# Nanobody substitutions against a GYD family protein from Halodesulfurarchaeum

Target: MPTYIRLTNLTADGFAEIEQSASRTEQMKAMAEEMGGEIKDVFLTMGDFDFVTIAEFPNDQMYTQFALRFAEKGVADTETLKAIDEPEYLDLVQNL

Starting nanobody, numbered sequentially: QVQLVESGGGLVQAGGSLRLSCAASGFTISTYNAHWYRQAPGKEREWVAAIFKVGDETHYADSVKGRFTISRDNAKNTVYLQMNSLKPEDTAVYYCNVVRLDDDGRYEKYWGQGTQVTVSA

In silico complex, binder last:
């Protein structure tokens, strides 16, 4: 399944209810599974982003529905990177 | 008490058809998003198809589009996967999965035990 890297900053509303962040993470995992996806890893990070999430989804459409539903909660702003894994990356370079 | 049971697997020649059933007992399947997954020996689990509780919206993996059809019969509390034009690469154990996240944040999921599908050349 395709891999998506989510780069996330909490909004003011997200920080105001920071004690709920573990519950929101469990809800994110459930929302992913509703779309046939899986949250593989969640990291609390230092730097330009508050969280980094590694996720797998069947395709871009299922990921997009998940991402839009999660964004409606208004607790986070997310940038998404669709990732190409190392074997596929090396194969692409080899066929140049 | 709560069960999800797949059936309809078997051995079939390439180009043939099978219909898989996923029957629920102890809960109402129509209130869940339902998925079919498959896993071939030595490979990672692969998502195949979904039917959503809202609007019976369906989605398919590219590898099965046009060949497989997911459906639901609410009176029988059952989800189906109609598999046509089967290929040897469709050989796998097929799993039914249902998932629901309620408005209050309650999360429920169930998996069946799997049914073997074998497609011979």
């Amino acid at each position: 399944m395709p891999t998506y890297i989510r780069l996330t900053n909490l909004t003011a509303d997200g920080f105001a209810e920071i004690e709920q962040s573990a519950s929101r993470t469990e809800q994110m995992k459930a929302m992913a599974e509703e779309m046939g996806g899986e949250i593989k890893d969640v990291f609390l990070t230092m730097g330009d982003f508050d969280f980094v999430t590694i996720a797998e989804f069947p395709n871009d459409q299922m990921y997009t529905q998940f991402a839009l539903r999660f964004a409606e909660k208004g607790v986070a702003d997310t940038e998404t990177l669709k990732a190409i894994d190392e074997p596929e990356y090396l194969d692409l370079v080899q066929n140049l | 008490q709560v069960q999800l049971v797949e059936s309809g697997g078997g051995l079939v020649q390439a180009g043939g058809s099978l219909r898989l059933s996923c029957a629920a007992s102890g809960f109402t399947i129509s209130t869940y998003n339902a998925h079919w997954y498959r896993q071939a020996p030595g490979k990672e689990r692969e998502w195949v198809a979904a039917i959503f509780k809202v609007g019976d919206e369906t989605h398919y993996a590219d590898s099965v589009k046009g060949r497989f059809t997911i459906s639901r019969d609410n009176a029988k509390n059952t989800v189906y996967l109609q598999m046509n034009s089967l290929k040897p690469e469709d050989t796998a154990v097929y799993y039914c999965n249902v998932v629901r996240l309620d408005d209050d944040g309650r999360y429920e999921k169930y998996w069946g035990q799997g049914t073997q599908v074998t497609v011979s050349a």

All structures and outcomes here are computer predictions, and real binding may differ.

## Round 1: L101F, Y107R, K109R

Problem: How do these CDR3 substitutions affect the starting baseline?

Solution: The variant ranks far worse, with no reliable pose. In the baseline, Leu101 and Tyr107 rest on the target's helical Ala30, while Tyr107 and Lys109 make polar contacts with its Glu33. Arginine preserves the charge at 109, but no substitution's effect can be separated out.

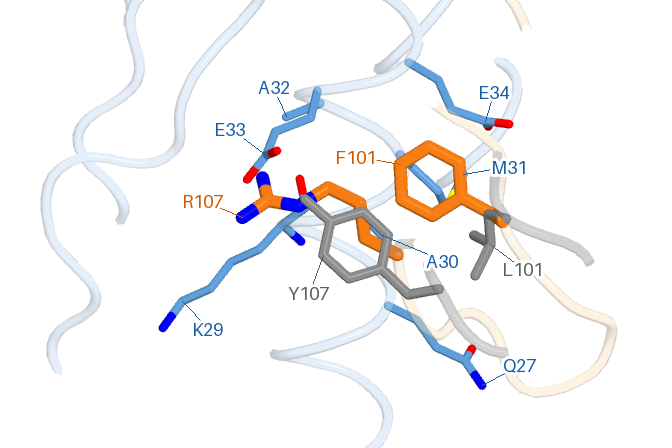
L101F and Y107R, overlaid on the earlier pose near target Ala30, Glu33 and Glu34, with old side chains gray, new ones orange and target residues blue. Dashes in these pictures mark polar contacts in a single prediction; the text follows the consensus of the predictions, so the two can differ.

## Round 2: H59V

Problem: What does valine do at this CDR2 position?

Solution: It scores far below the baseline. The binder's His59 lies against target Gln61 and Met62, whereas the variant has no dependable placement. Branched, nonpolar valine may suit this partly polar patch poorly.

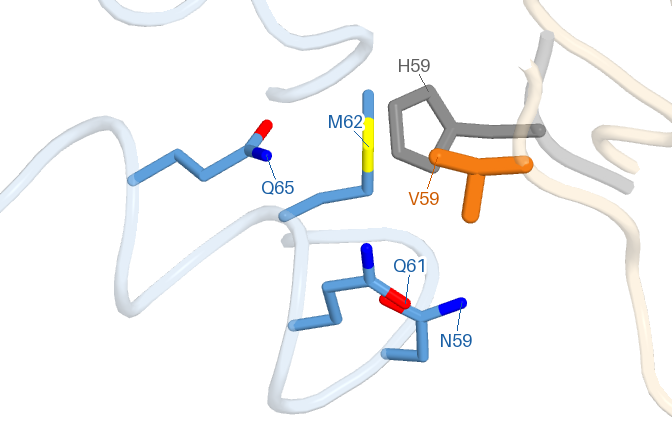
H59V beside target Asn59, Gln61, Met62 and Gln65.

## Round 3: Y107F

Problem: What follows from removing this CDR3 hydroxyl?

Solution: Y107F ranks better and becomes the baseline. The hydrogen bond to target Glu33 disappears, but the ring now contacts both Ala30 and Glu33, while binder Val99 loses touch with Glu33. Ring packing apparently matters more here than the hydroxyl.

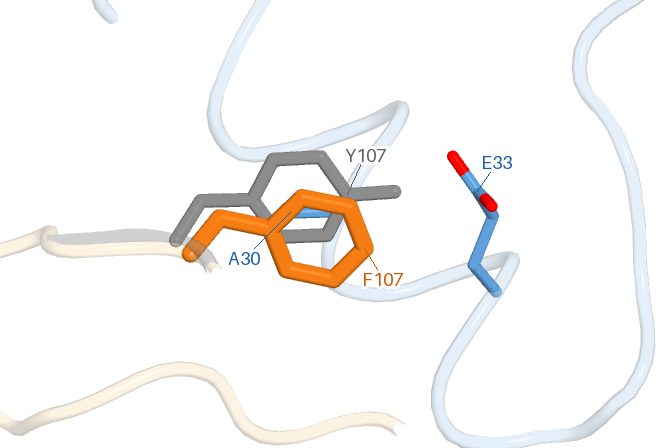
Y107F beside target Ala30 and Glu33.

## Round 4: H35N, E57H, H59W

Problem: How does this combination across CDR1 and CDR2 fare?

Solution: It is computed to be strongly unfavorable, leaving the pose uncertain. In the baseline, His35 hydrogen-bonds to the target's Glu34 backbone, Glu57 grazes its Gln65, and His59 meets its Met62. Shorter asparagine might not reach, or tryptophan might crowd the surface.

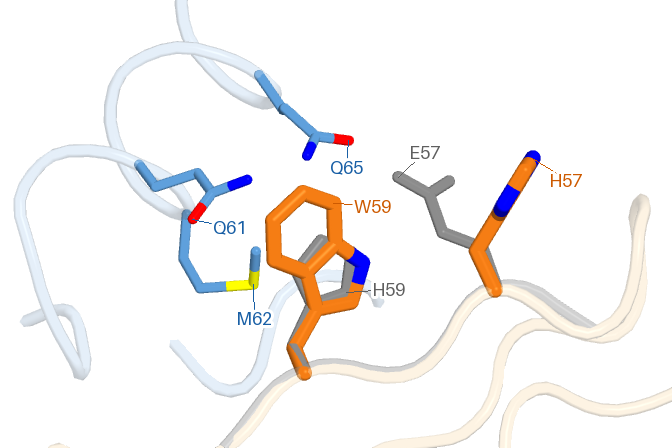
H59W and E57H, overlaid on the earlier pose near target Gln61, Met62 and Gln65.

## Round 5: N33Y, F52N, L101Y

Problem: What happens with a substitution in each CDR?

Solution: The design ranks much worse and cannot be placed reliably. The replaced Asn33 bonds to the target's Glu34 backbone, Phe52 covers its Met35 and Met62, and Leu101 contacts its Ala30 and Glu34. Added bulk or lost hydrophobic packing could be responsible.

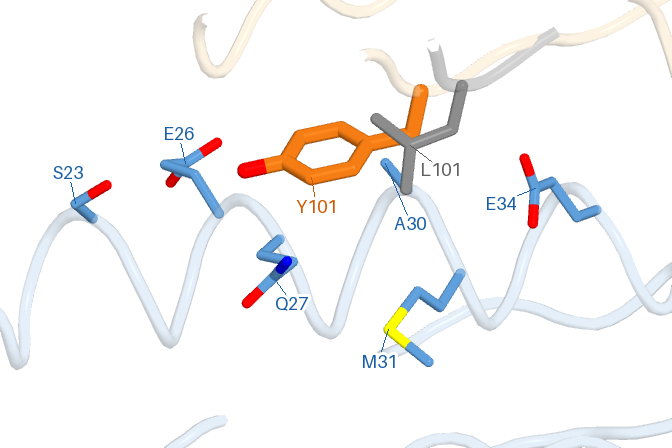
L101Y near target Gln27, Ala30, Met31 and Glu34.

## Round 6: K53Y, R100G, K109N

Problem: What is the effect of replacing these basic residues in CDR2 and CDR3?

Solution: The variant scores far below the baseline, without a trustworthy pose. Binder Lys53 and Lys109 form salt bridges with target Glu34 and Glu33, respectively, while Arg100 only brushes Glu34. Neutral replacements probably complement this acidic helix less well.

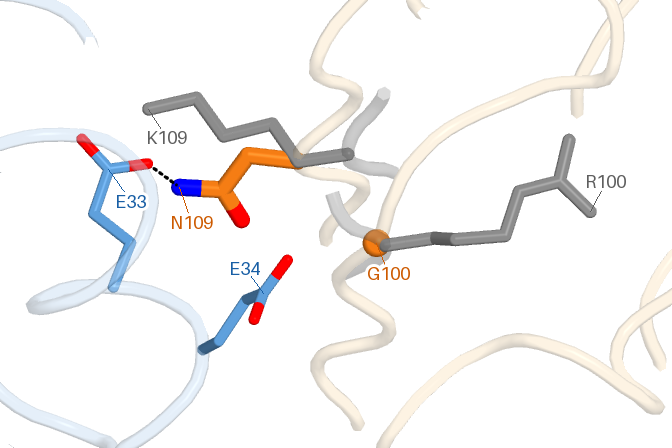
K109N and R100G near target Glu33 and Glu34.

## Round 7: F52L, V54D, L101S

Problem: How do these CDR2 and CDR3 substitutions compare with the baseline?

Solution: They score above it and are carried forward together. Binder Ser101 retains leucine's packing and backbone hydrogen bond, and its hydroxyl adds a bond to target Glu34. Leu52 keeps target Met35 but leaves Met62, and position 54 has no consistent partner before or after.

Elsewhere, binder Glu57 gains a hydrogen bond to target Gln65, framework Tyr37 loses its bond to the target's Gly36 backbone, and Lys109 stops packing on Glu33. The new polar contacts may help, but no substitution earns individual credit.

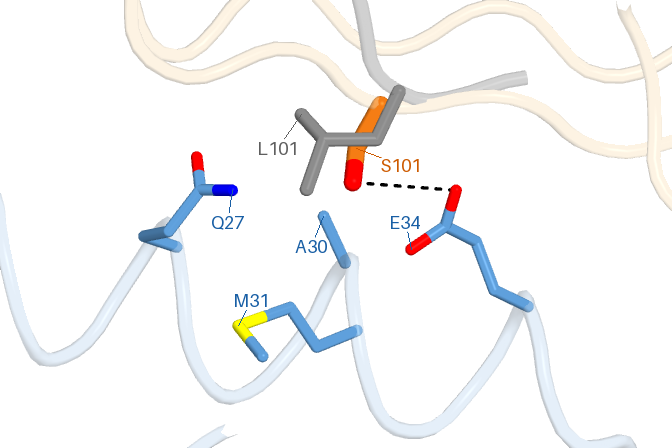
L101S beside target Gln27, Ala30, Met31 and Glu34.

## Round 8: L52G

Problem: What happens without a side chain at this CDR2 position?

Solution: L52G is computed to be highly unfavorable. The binder's Leu52 packs against target Met35, and with glycine no clear pose emerges. Lost hydrophobic contact or extra loop flexibility could explain this.

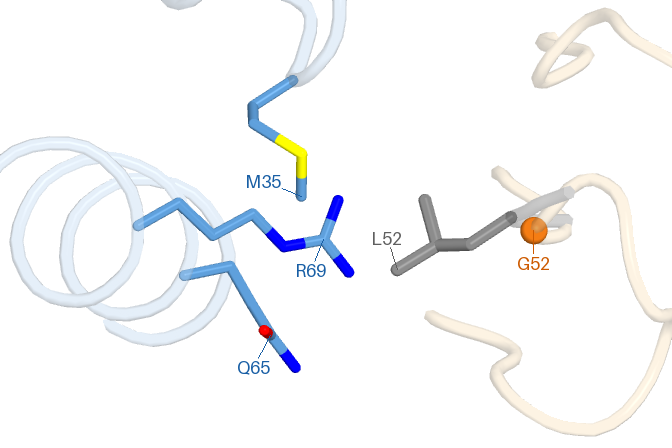
L52G, overlaid on the earlier pose near target Met35, Gln65 and Arg69.

## Round 9: L52N

Problem: How does asparagine compare with leucine here?

Solution: It ranks far worse. Binder Asn52 loses the Met35 contact and finds no lasting partner on the target. Since asparagine is close to leucine in size, nonpolar character seems important.

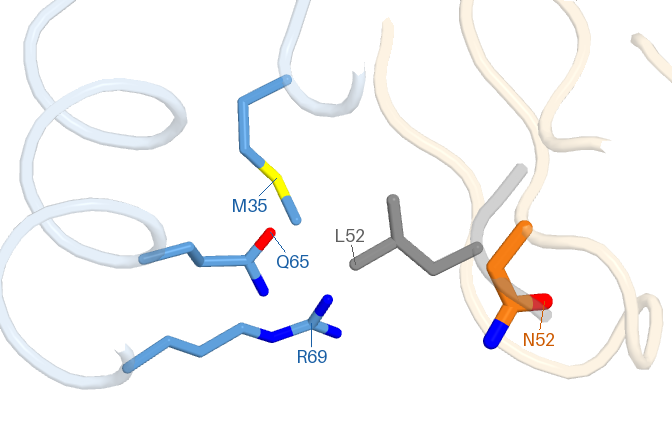
L52N near target Met35, Gln65 and Arg69.

## Round 10: H59S, R100K, D102S

Problem: What do these CDR2 and CDR3 substitutions do together?

Solution: The combination is computed to be favorable and becomes the baseline. Binder Ser59 keeps histidine's contact with target Met62 and adds hydrogen bonds to target Asn59 and Gln61. The neighboring binder Thr58 also bonds to Gln61 through its backbone.

Binder Lys100, like arginine, only skims target Glu34, and Ser102 lightly touches target Gln27 where aspartate had no regular contact. The new hydrogen bonds are a plausible cause, although H59S is not tested alone.

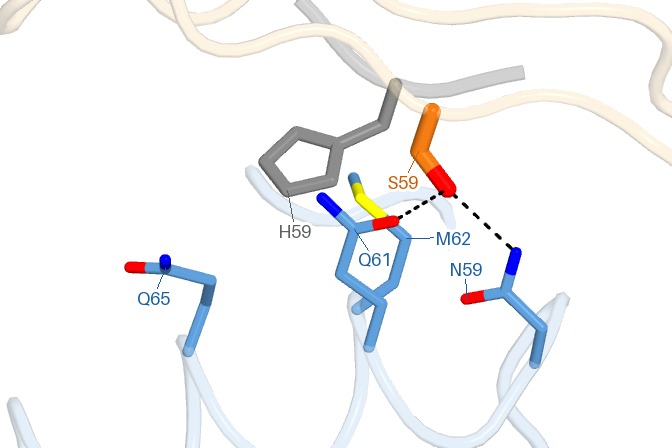
H59S beside target Asn59, Gln61, Met62 and Gln65.

## Round 11: N33D, T58S, K109Q

Problem: How does this set, spanning all three CDRs, perform?

Solution: It scores far below the baseline, with an unresolved pose. Aspartate cannot donate binder Asn33's hydrogen bond to the target's Glu34 backbone, and glutamine cannot form Lys109's salt bridge with target Glu33. Serine could preserve Thr58's backbone bond to target Gln61, so the charge changes are likelier causes.

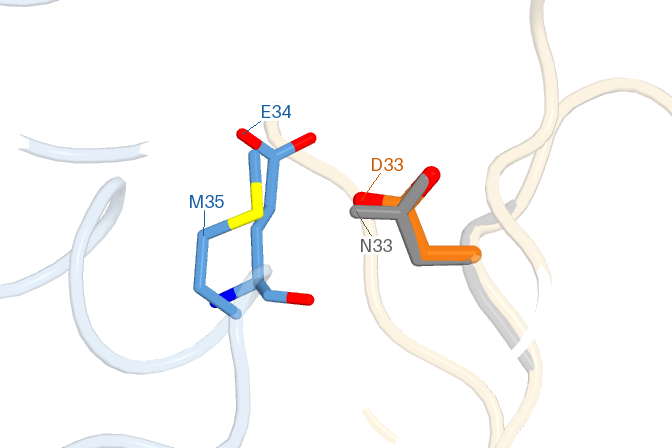
N33D, overlaid on the earlier pose near target Glu34 and Met35.

## Round 12: D54V, S59H, S101Y

Problem: What if two starting CDR2 residues return alongside a CDR3 tyrosine?

Solution: The variant ranks much worse and lacks a convincing pose. In the current baseline, Asp54 forms a salt bridge with target Arg69, which valine cannot do. The serine hydroxyls that bond to target Asn59, Gln61 and Glu34 also go. Earlier baselines tolerate Val54 and His59, making Tyr101 a suspect, though an unproven one.

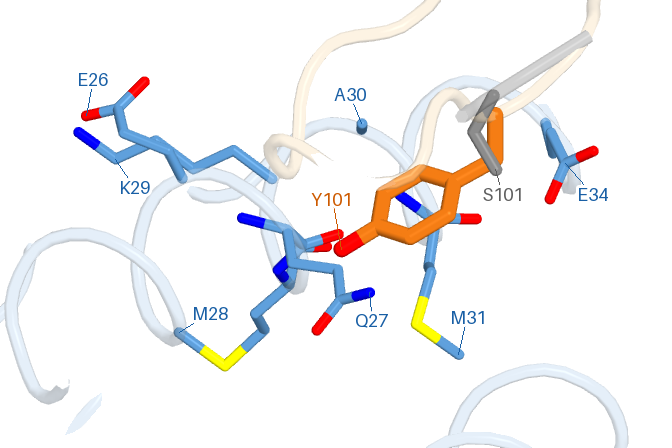
S101Y, overlaid on the earlier pose near target Gln27, Ala30, Met31 and Glu34.

## Round 13: H35W

Problem: What does a larger ring do in CDR1?

Solution: H35W is computed to be strongly unfavorable. Tryptophan keeps histidine's contact with target Met35 and reaches Gly36 and Met62, but loses the bond to the Glu34 backbone. Binder Trp47, Ala50 and Ser59 all lose contact with Met62, suggesting that the bulky ring displaces its neighbors.

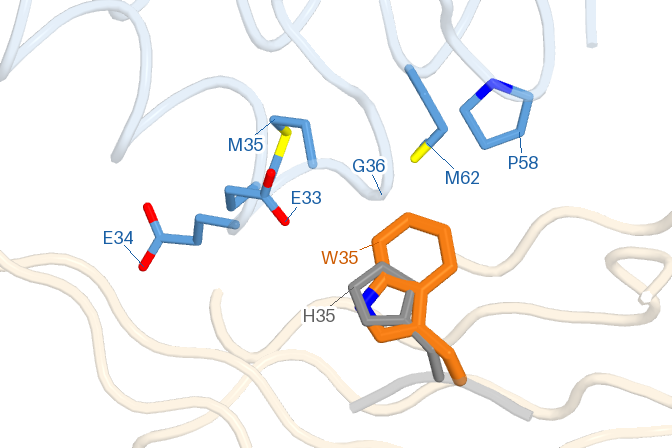
H35W near target Glu34, Met35, Gly36 and Met62.

## Round 14: L52T

Problem: How does threonine fare at this CDR2 position?

Solution: It scores far below the baseline, where Leu52 now lies against target Met35 and Gln65. No reliable pose results. Threonine is probably too short and polar, consistent with the glycine and asparagine results.

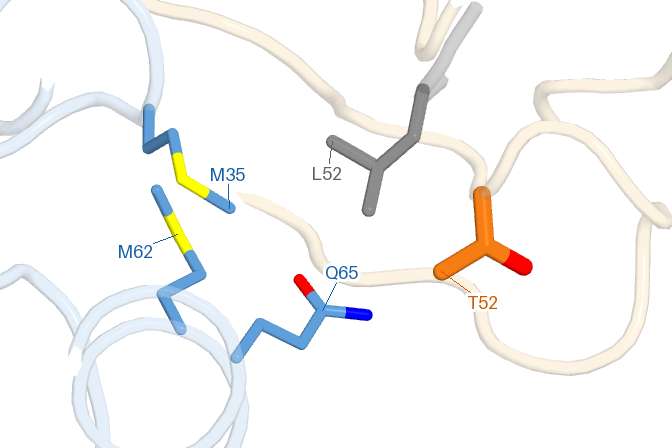
L52T near target Met35, Met62 and Gln65.

## Round 15: R106K

Problem: What comes of exchanging these basic residues in CDR3?

Solution: The variant ranks about level with the baseline, which is retained. Either side chain barely reaches target Ala30, suggesting a peripheral role. New packing of binder Trp47 on target Asn59 and binder Ser59 on target Gln61 brings no clear advantage.

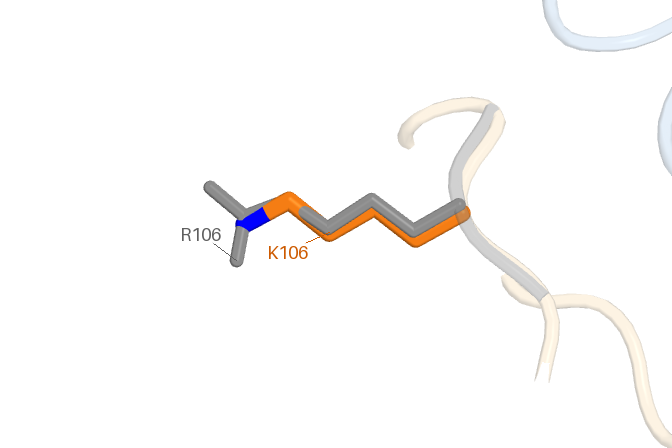
R106K, with no target residue close enough to be drawn.

## Round 16: G55L, D56G, S59H

Problem: What is the effect of these CDR2 substitutions?

Solution: The design ranks far worse and adopts a different pose. Binder position 59 gives up target Asn59, Gln61 and Met62, and the histidine meets target Leu90 instead. Positions 55 and 56 have no stable contacts in either design. Moving the glycine may reshape the loop, but the contacts do not establish the cause.

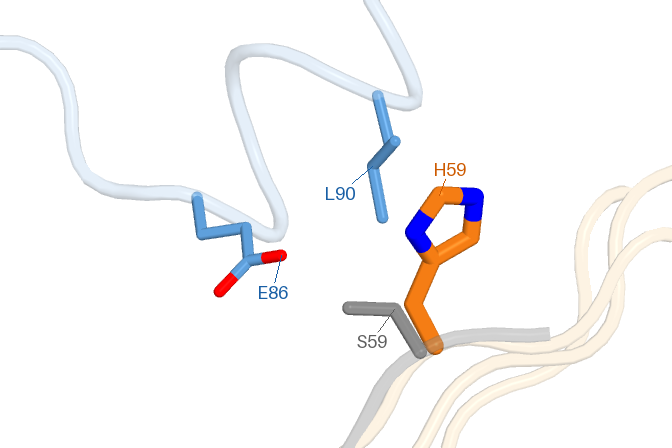
S59H near target Glu86 and Leu90, with the old binder overlaid on the new pose.

## The resulting design and the target's preferences

The best design comes from round 10 and carries F52L, V54D, H59S, R100K, L101S, D102S and Y107F. It ranks far better than the start and has a confidently predicted interface.

Final nanobody: QVQLVESGGGLVQAGGSLRLSCAASGFTISTYNAHWYRQAPGKEREWVAAILKDGDETSYADSVKGRFTISRDNAKNTVYLQMNSLKPEDTAVYYCNVVKSSDDGRFEKYWGQGTQVTVSA

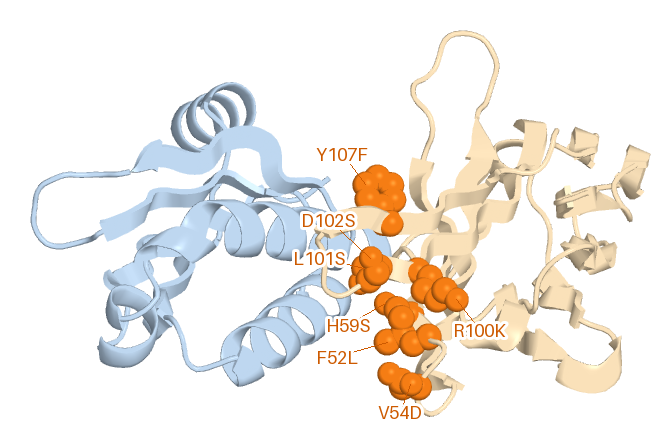
The whole final complex, with the target pale blue, the binder pale orange and side chains that differ from the start as orange spheres.

Along the target's acidic helix, the predictions favor positive charges at binder positions 53 and 109, paired with Glu34 and Glu33. They also favor hydrogen-bond donors, Asn33 and His35, facing the target's Glu34 backbone. Near target Ala30, the preferred design has a small hydroxyl side chain at 101 and a nonpolar ring at 107, with Val99 packing alongside on both glutamates.

Around target Met35 and Met62, the predictions favor a sizable hydrophobic residue at binder position 52, with Trp47 and Ala50 left in contact with Met62. On the adjoining polar surface, binder Ser59, Glu57 and the Thr58 backbone bond with target Asn59, Gln61 and Gln65, while binder Asp54 pairs with target Arg69.

Single substitutions argue against glycine, asparagine or threonine at binder position 52, tryptophan at 35 and valine at 59. Aromatic residues at 101 and loss of the salt-bridging lysines also look best avoided, though that evidence comes only from combined substitutions.